Reading the interface of a minibinder against peptide deformylase

The target is peptide deformylase: MKRDVGGPVMAERTVLRLGDPRLRQVSRPVTRFGTPELLALITDLRDTMAARDGAGLAAPQIAVPLRVVIFGITVNPRYPEAPPIPETVLINPEITPIDQACDSGWEGCLSVPGLRGQVSRWRRIHYRGFDAEGHLIARSVAGFHARVVQHECDHLDGVLFPDRLEDTRALGFTEELEAWGLLPGAESSAPGQPLGTLEVMRQQLEQHSALEDLGPLFGPRAQGHGPGRDPC

The starting binder is a helical miniprotein: DEKDKKLVDKMVKRAKKLLKKAHQGKINPKQFRKKMKKFFIKELGLDENKESNQFFAEFHNIFMQILYRKVILRRR

Computed backbone of the complex, before any changes:
Amino acid sequence: MKRDVGGPVMAERTVLRLGDPRLRQVSRPVTRFGTPELLALITDLRDTMAARDGAGLAAPQIAVPLRVVIFGITVNPRYPEAPPIPETVLINPEITPIDQACDSGWEGCLSVPGLRGQVSRWRRIHYRGFDAEGHLIARSVAGFHARVVQHECDHLDGVLFPDRLEDTRALGFTEELEAWGLLPGAESSAPGQPLGTLEVMRQQLEQHSALEDLGPLFGPRAQGHGPGRDPC
Amino acid sequence: DEKDKKLVDKMVKRAKKLLKKAHQGKINPKQFRKKMKKFFIKELGLDENKESNQFFAEFHNIFMQILYRKVILRRR
Repeated sequence: MKRDVGGPVMAERTVLRLGDPRLRQVSRPVTRFGTPELLALITDLRDTMAARDGAGLAAPQIAVPLRVVIFGITVNPRYPEAPPIPETVLINPEITPIDQACDSGWEGCLSVPGLRGQVSRWRRIHYRGFDAEGHLIARSVAGFHARVVQHECDHLDGVLFPDRLEDTRALGFTEELEAWGLLPGAESSAPGQPLGTLEVMRQQLEQHSALEDLGPLFGPRAQGHGPGRDPC
Repeated sequence: DEKDKKLVDKMVKRAKKLLKKAHQGKINPKQFRKKMKKFFIKELGLDENKESNQFFAEFHNIFMQILYRKVILRRR
């Protein structure tokens, strides 16, 4: 009698959360490609990322200390403003900044549920690595795509986004940040709005001294910053 | 240019009043955002529609990010 030939076993894995020391280990390189074990890992990562609406996931987040990350977005409720990122398996990745320009942005992580933090990343990177069959992937990217890749690859070195906060107070629950308008909303990027007008308003706000009159409503600035790394 | 500066001044003044009310517990975050939007749309002479709501959403995000950075998250 033939075995029942249903599709692959779909296995959502437990995602390790901040505080689990396994998240702090340096992951090992993949040395053999196209193996059943590697392909099973990639399936587990995809199933887990899909179940959790993630933009990316790294193998150490499911307790596998290998230098494997996946990422990709078409439409994602957690990042409604995000431009598309091609679905990618990236193995043994290396990242090089194209220049030193950095962008600040709010990040979330499946290992830090319900929270977002402001993190500075290189705006433009070149990254390389391999797919599951050992074929080279090499791309030059910017913006959110670059941010996602840098975020996922940090996991391979035991670095989580709270380690890179611009300020220790730059951390909050997603729902609160959304309510106060600190995250990009679904209604942004209206067609026909002049970009020059928003940029003029941004510049005027940046220079506006009266905002600091609100300082007494808020506590003192947090001490220090994340680990002693380059600001991005 | 001078028109945009004047609008920003008005928005800052409005935000300061509304943030003090929120601090006092008199309005919640949804009321704060709604009142900011109503004022913004009125001051620009716009009708409330999908396009003006999106324009406000981008302005509001810029405003709140600058406020958060300049007042709360200033680096040592």

The site is a largely helical surface of the target, where nonpolar residues such as Met201, Leu205, Leu211 and Leu214 lie among charged ones such as Arg202 and Glu206. The binder's first and third helices rest along this surface, while its second reaches the target's Trp180. The binder has 76 residues, and every target residue named here has a higher number. All structures and binding outcomes below are computational estimates, and none has been measured.

1. Does N61S+R75A+R76L represent an improvement in binding? No, it is predicted to be a large regression. In the starting binder, Asn61 on the third helix hydrogen-bonds to the backbone of the target's Gly181, Leu182 and Leu183. In the tail, Arg75 bonds to the backbone of Glu166, while Arg76 has no lasting partner. The variant cannot be placed reliably on the target. Shorter side chains may fail to make those bonds, but the three changes cannot be judged separately.

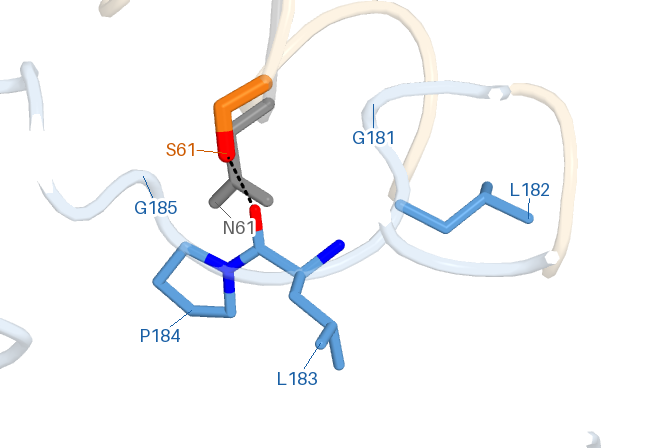
N61S is shown beside target residues Gly181 to Gly185, with the old side chain gray, the new one orange and the target blue. These views use one predicted model apiece and draw its polar contacts as dashes; the text follows the consensus of the predictions, so the two can differ.

2. Is D4I likely to make the binder stickier toward the target? Yes, it is predicted to be stickier. Asp4, early in the first helix, touches only the target's Val200, whereas isoleucine also reaches Thr197 and Met201. The binder's Phe55 gains contact with Met201 too. A branched hydrocarbon probably suits this mostly nonpolar patch better than a carboxylate, which is costly to take out of water. D4I is carried forward.

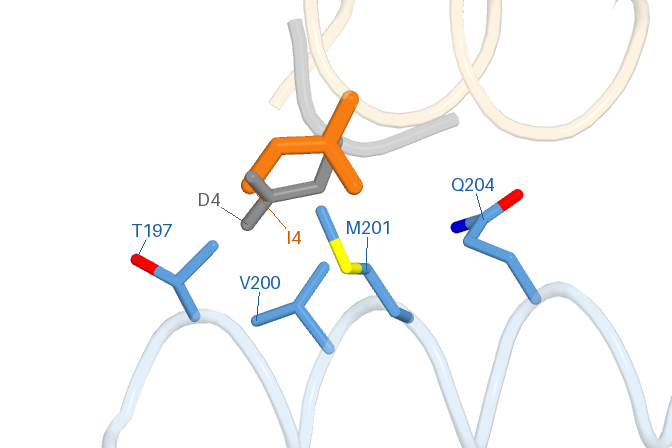
D4I is shown with the target's Thr197, Val200, Met201 and Gln204.

3. Does I62R make the binder bind better? No, predicted binding is worse than for the best design so far. Ile62, on the third helix, lies against the target's Leu198 and Arg202, and arginine keeps the same neighbours. A likely problem is the new positive charge beside a leucine and another arginine. The binder's Gln65 also loses its hydrogen bond to Gln118. Ile62 stays.

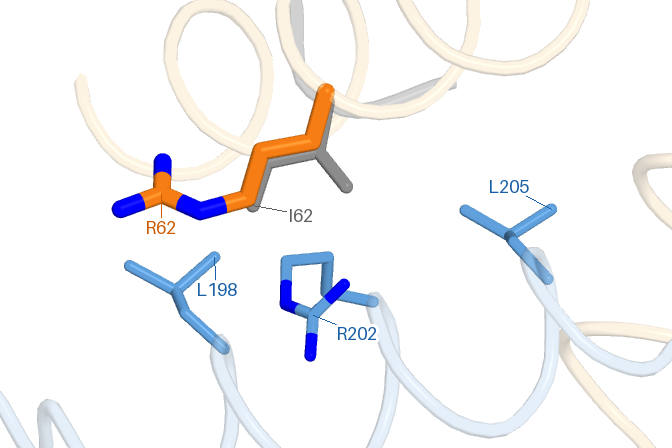
I62R is shown with the target's Leu198, Arg202 and Leu205.

4. How does V8L+H23M+Y68F alter the way the binder recognises the target? Predicted recognition improves. On the first helix, Leu8 brings a larger side chain to the same target residues, Met201, Gln204 and Leu205, while Met23 trades histidine's contacts with Leu217 for packing against Phe218. On the third, Phe68 gives up tyrosine's hydrogen bond to the Arg169 backbone but stays against Trp106, Ala170 and Leu182. Better nonpolar packing may outweigh the lost polar bonds, though no single change can take the credit. All three are kept.

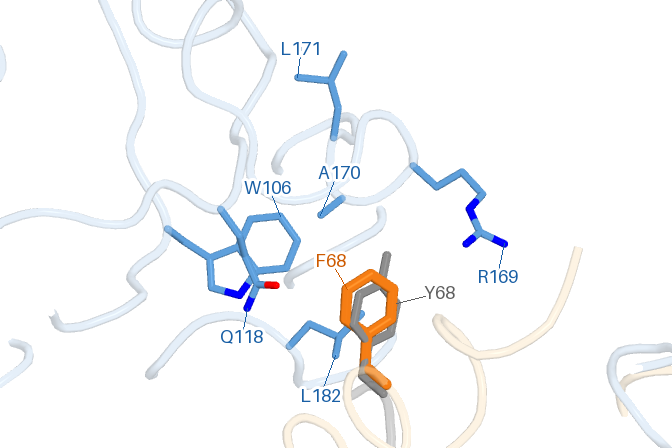
Y68F is shown among target residues including Trp106, Arg169, Ala170 and Leu182.

5. Is F63Y+K70P+V71L an improvement on the best design so far? No, the prediction is a severe regression, with no dependable bound arrangement. All three positions lie on the third helix. Beforehand, Phe63 touches the target's Leu205 and Leu211, Lys70 bonds to the Glu206 backbone, and Val71 nestles among Leu211, Leu214 and Phe218. Proline tends to break helices, making it a natural suspect, but this step does not isolate it.

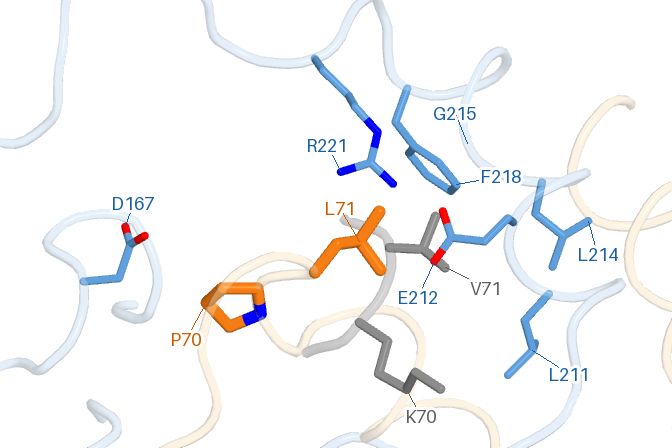
V71L and K70P are laid onto the earlier design's pose, near the target's Leu211, Glu212, Leu214 and Phe218.

6. Is Q54F likely to make the binder stickier? No, it is expected to be far less sticky. Gln54, on the third helix, only grazes the target's Glu187, Ser188 and Ala190. Phenylalanine instead meets the target's Tyr79 and Gln193, while the binder's distant Leu19 and Lys20 let go of Leu217. This suggests that the ring finds its new partners at the price of shifting the whole binder.

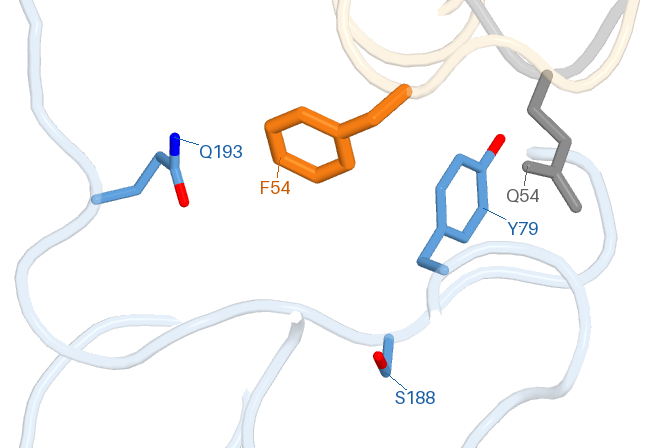
Q54F is shown with the target's Tyr79, Ser188 and Gln193, with the old binder laid onto the new pose.

7. Does M23L+F63K+I66A help the binder hold the target? No, computed binding is much worse, and the variant's position on the target is uncertain. In the best design so far, Met23 touches the target's Phe218, while Phe63 and Ile66 on the third helix both cover Leu205. Putting a charge on this nonpolar face while shrinking its neighbour plausibly spoils the packing, although each change's share is unknown.

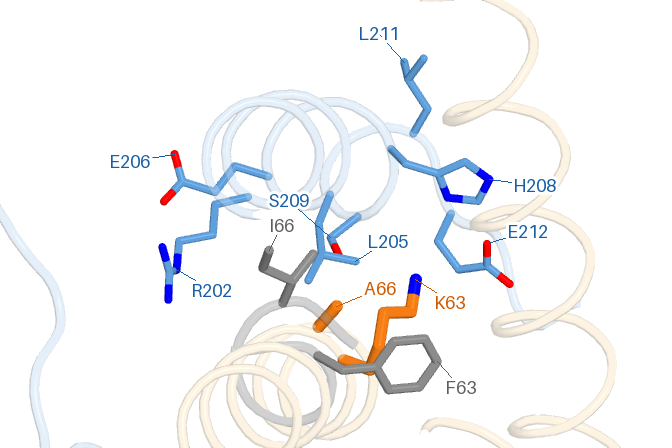
I66A and F63K are shown with target residues including Arg202, Leu205, Glu206 and Leu211.

8. What does M64W do to recognition of the target? Modelled recognition worsens sharply. Met64, on the third helix, rests against the target's Trp180. Tryptophan adds a hydrogen bond to that residue's backbone and touches Gly181 and Leu182, but farther along the helix Val71 loses Leu214 and Phe218. The bulky ring may lever the helix away, so local gains need not help the whole interface.

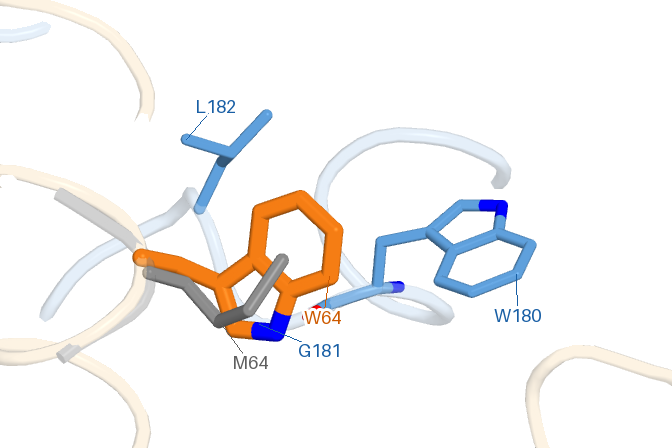
M64W is shown with the target's Trp180, Gly181 and Leu182.

9. Does V12I+I66V+R74G represent an improvement in binding? Yes, an improvement is predicted. On the first helix, Ile12 keeps valine's contacts with the target's His208, Ala210 and Leu211 and adds Leu205 and Leu214. Val66 retains Leu205 and Glu206 but no longer reaches Arg202. Near the binder's end, Gly74 gives up a salt bridge to Glu212 and merely brushes Arg221. Fuller packing by Ile12 is an attractive explanation, but it is not tested alone. All three changes are carried forward.

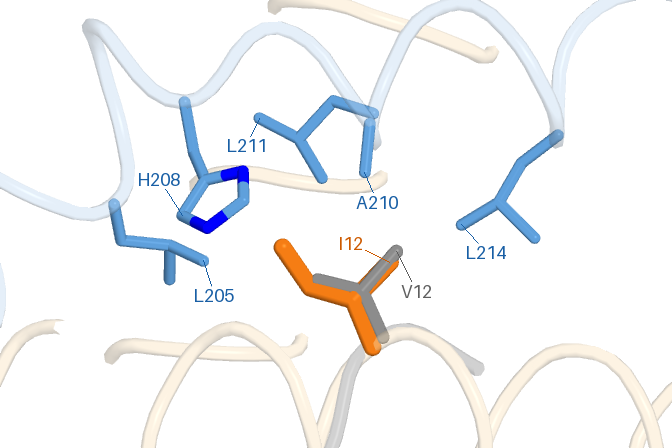
V12I is shown with the target's Leu205, His208, Ala210, Leu211 and Leu214.

10. Is D9S+H60F+L67I likely to give a stickier binder? No, it is predicted to be much less sticky. On the first helix, Ser9 has only faint contact with the target's His208, which aspartate rests against. On the third, position 60 goes from grazing Trp180 and Gly181 to grazing Glu187, and Ile67 keeps leucine's contact with Leu214. Elsewhere, the binder's Ile4 loses Val200 and Leu8 loses Met201. The contacts do not reveal which change is responsible.

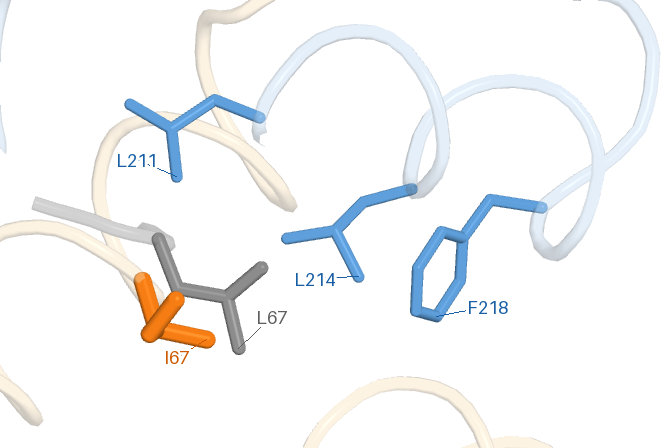
L67I is shown with the target's Leu211, Leu214 and Phe218.

11. Does L8F+D9N+F32L make the binder bind better? No, predicted binding falls steeply. Phe8 reaches the target's Thr197 and Val200 but leaves Leu205, and Asn9 swaps contact with His208 for a hydrogen bond to Gln204. Leu32, on the second helix, still touches Trp180. Meanwhile the binder's Ile4 loses Val200, Met201 and Gln204. The larger ring may crowd Ile4 off its patch, though the other changes could contribute.

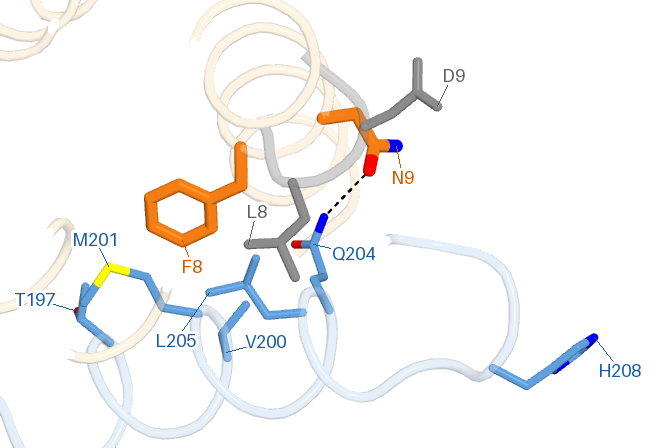
L8F and D9N are shown with target residues including Val200, Met201, Gln204 and His208.

12. How does H60F alone alter recognition? Predicted recognition becomes far worse. His60 sits at the fringe of the interface near the target's Trp180 and Gly181, and phenylalanine scarcely reaches Gly181. The binder's Leu19 and Lys20 lose Leu217, but the local contacts do not explain so large an effect. This change could by itself account for the outcome of step 10.

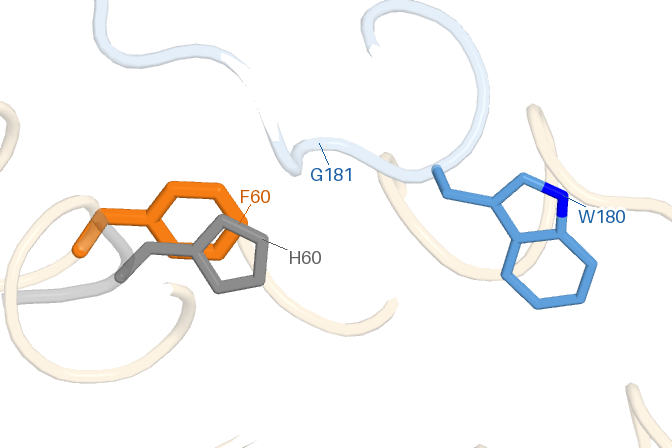
H60F is shown with the target's Trp180 and Gly181.

13. Is F63H+V71I+L73M an improvement in binding? No, a large regression is computed. Along the third helix, His63 still meets the target's Leu205, but with a more polar ring. Ile71 loses valine's contact with Leu214 and its backbone hydrogen bond to Arg221, while Met73 shifts some packing from Arg169 to Ala170. Added polarity or a poorer fit near the helix end could each be the cause.

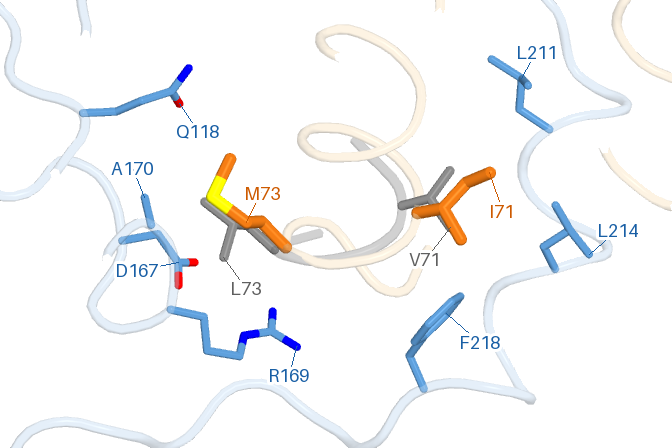
L73M and V71I are shown with target residues including Asp167, Arg169, Leu214 and Phe218.

14. Is D9S alone likely to make the binder stickier? No, predicted binding is about the same. Serine loosens the contact with the target's His208, while the binder's Lys5 gains a backbone hydrogen bond to that residue. Aspartate therefore seems dispensable here, and D9S is unlikely to have driven the loss in step 10. The best design so far keeps Asp9.

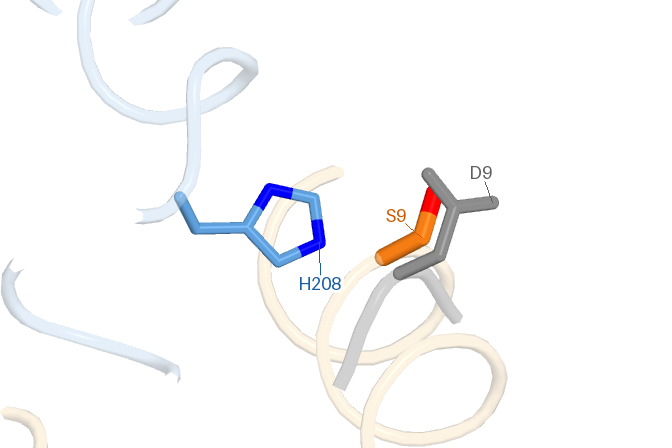
D9S is shown with the target's His208.

15. Does P29T make the binder bind the target better? No, it is predicted to bind worse. Pro29, on the second helix, lies against the target's Ala179 and Trp180, and threonine keeps only Trp180. The binder's Arg33 gains a salt bridge to Glu187, but Gln65 and Ile72 lose hydrogen bonds to Trp106 and Arg169, respectively. Proline's rigid, nonpolar ring may seat this helix better, and it is retained.

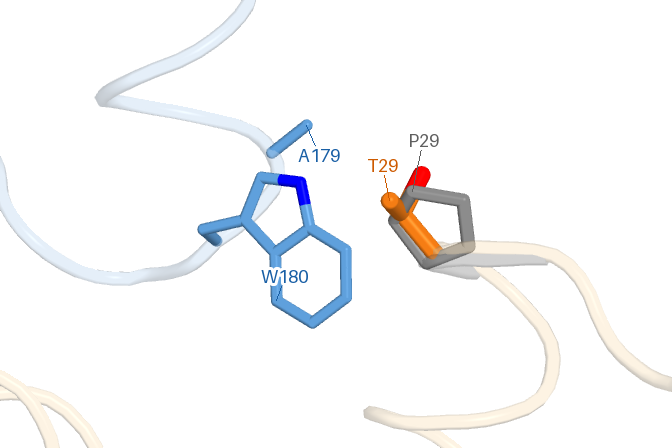
P29T is shown with the target's Ala179 and Trp180.

The best design overall comes from step 9. It carries D4I+V8L+V12I+H23M+I66V+Y68F+R74G and is predicted to bind far better than the starting design, with a confidently modelled interface.

Its sequence is: DEKIKKLLDKMIKRAKKLLKKAMQGKINPKQFRKKMKKFFIKELGLDENKESNQFFAEFHNIFMQVLFRKVILGRR

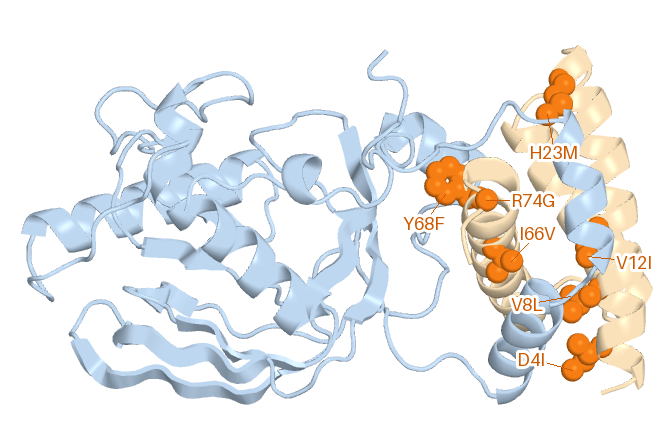
The final complex is shown with the target pale blue, the binder pale orange and the side chains that differ from the start as orange spheres.

For this target, the predictions favor nonpolar side chains of well-matched size. On the binder's first helix, Ile4, Leu8 and Ile12 follow the target's surface from Val200 to Leu214, and Met23 meets Leu217 and Phe218. Of these, only Ile4 is shown to help on its own. On the second helix, Pro29 and Phe32 rest against Trp180. The third supplies Ile62, Phe63, Val66 and Val71 for the leucine-rich surface, and Met64 and Phe68 for the region around Leu182. Polar contacts border this packing, including Asn61 with the Gly181 backbone and Arg69 with Glu206.

The predictions disfavor arginine at binder position 62, threonine at 29, phenylalanine at 54 or 60, and tryptophan at 64. More tentatively, because these changes come only in combinations, they argue against a more polar residue at 63, proline at 70, an aromatic ring at 8 and a shorter side chain at 61. Position 9 accepts either aspartate or serine. Added bulk is favored where it extends the existing nonpolar packing without displacing its neighbours.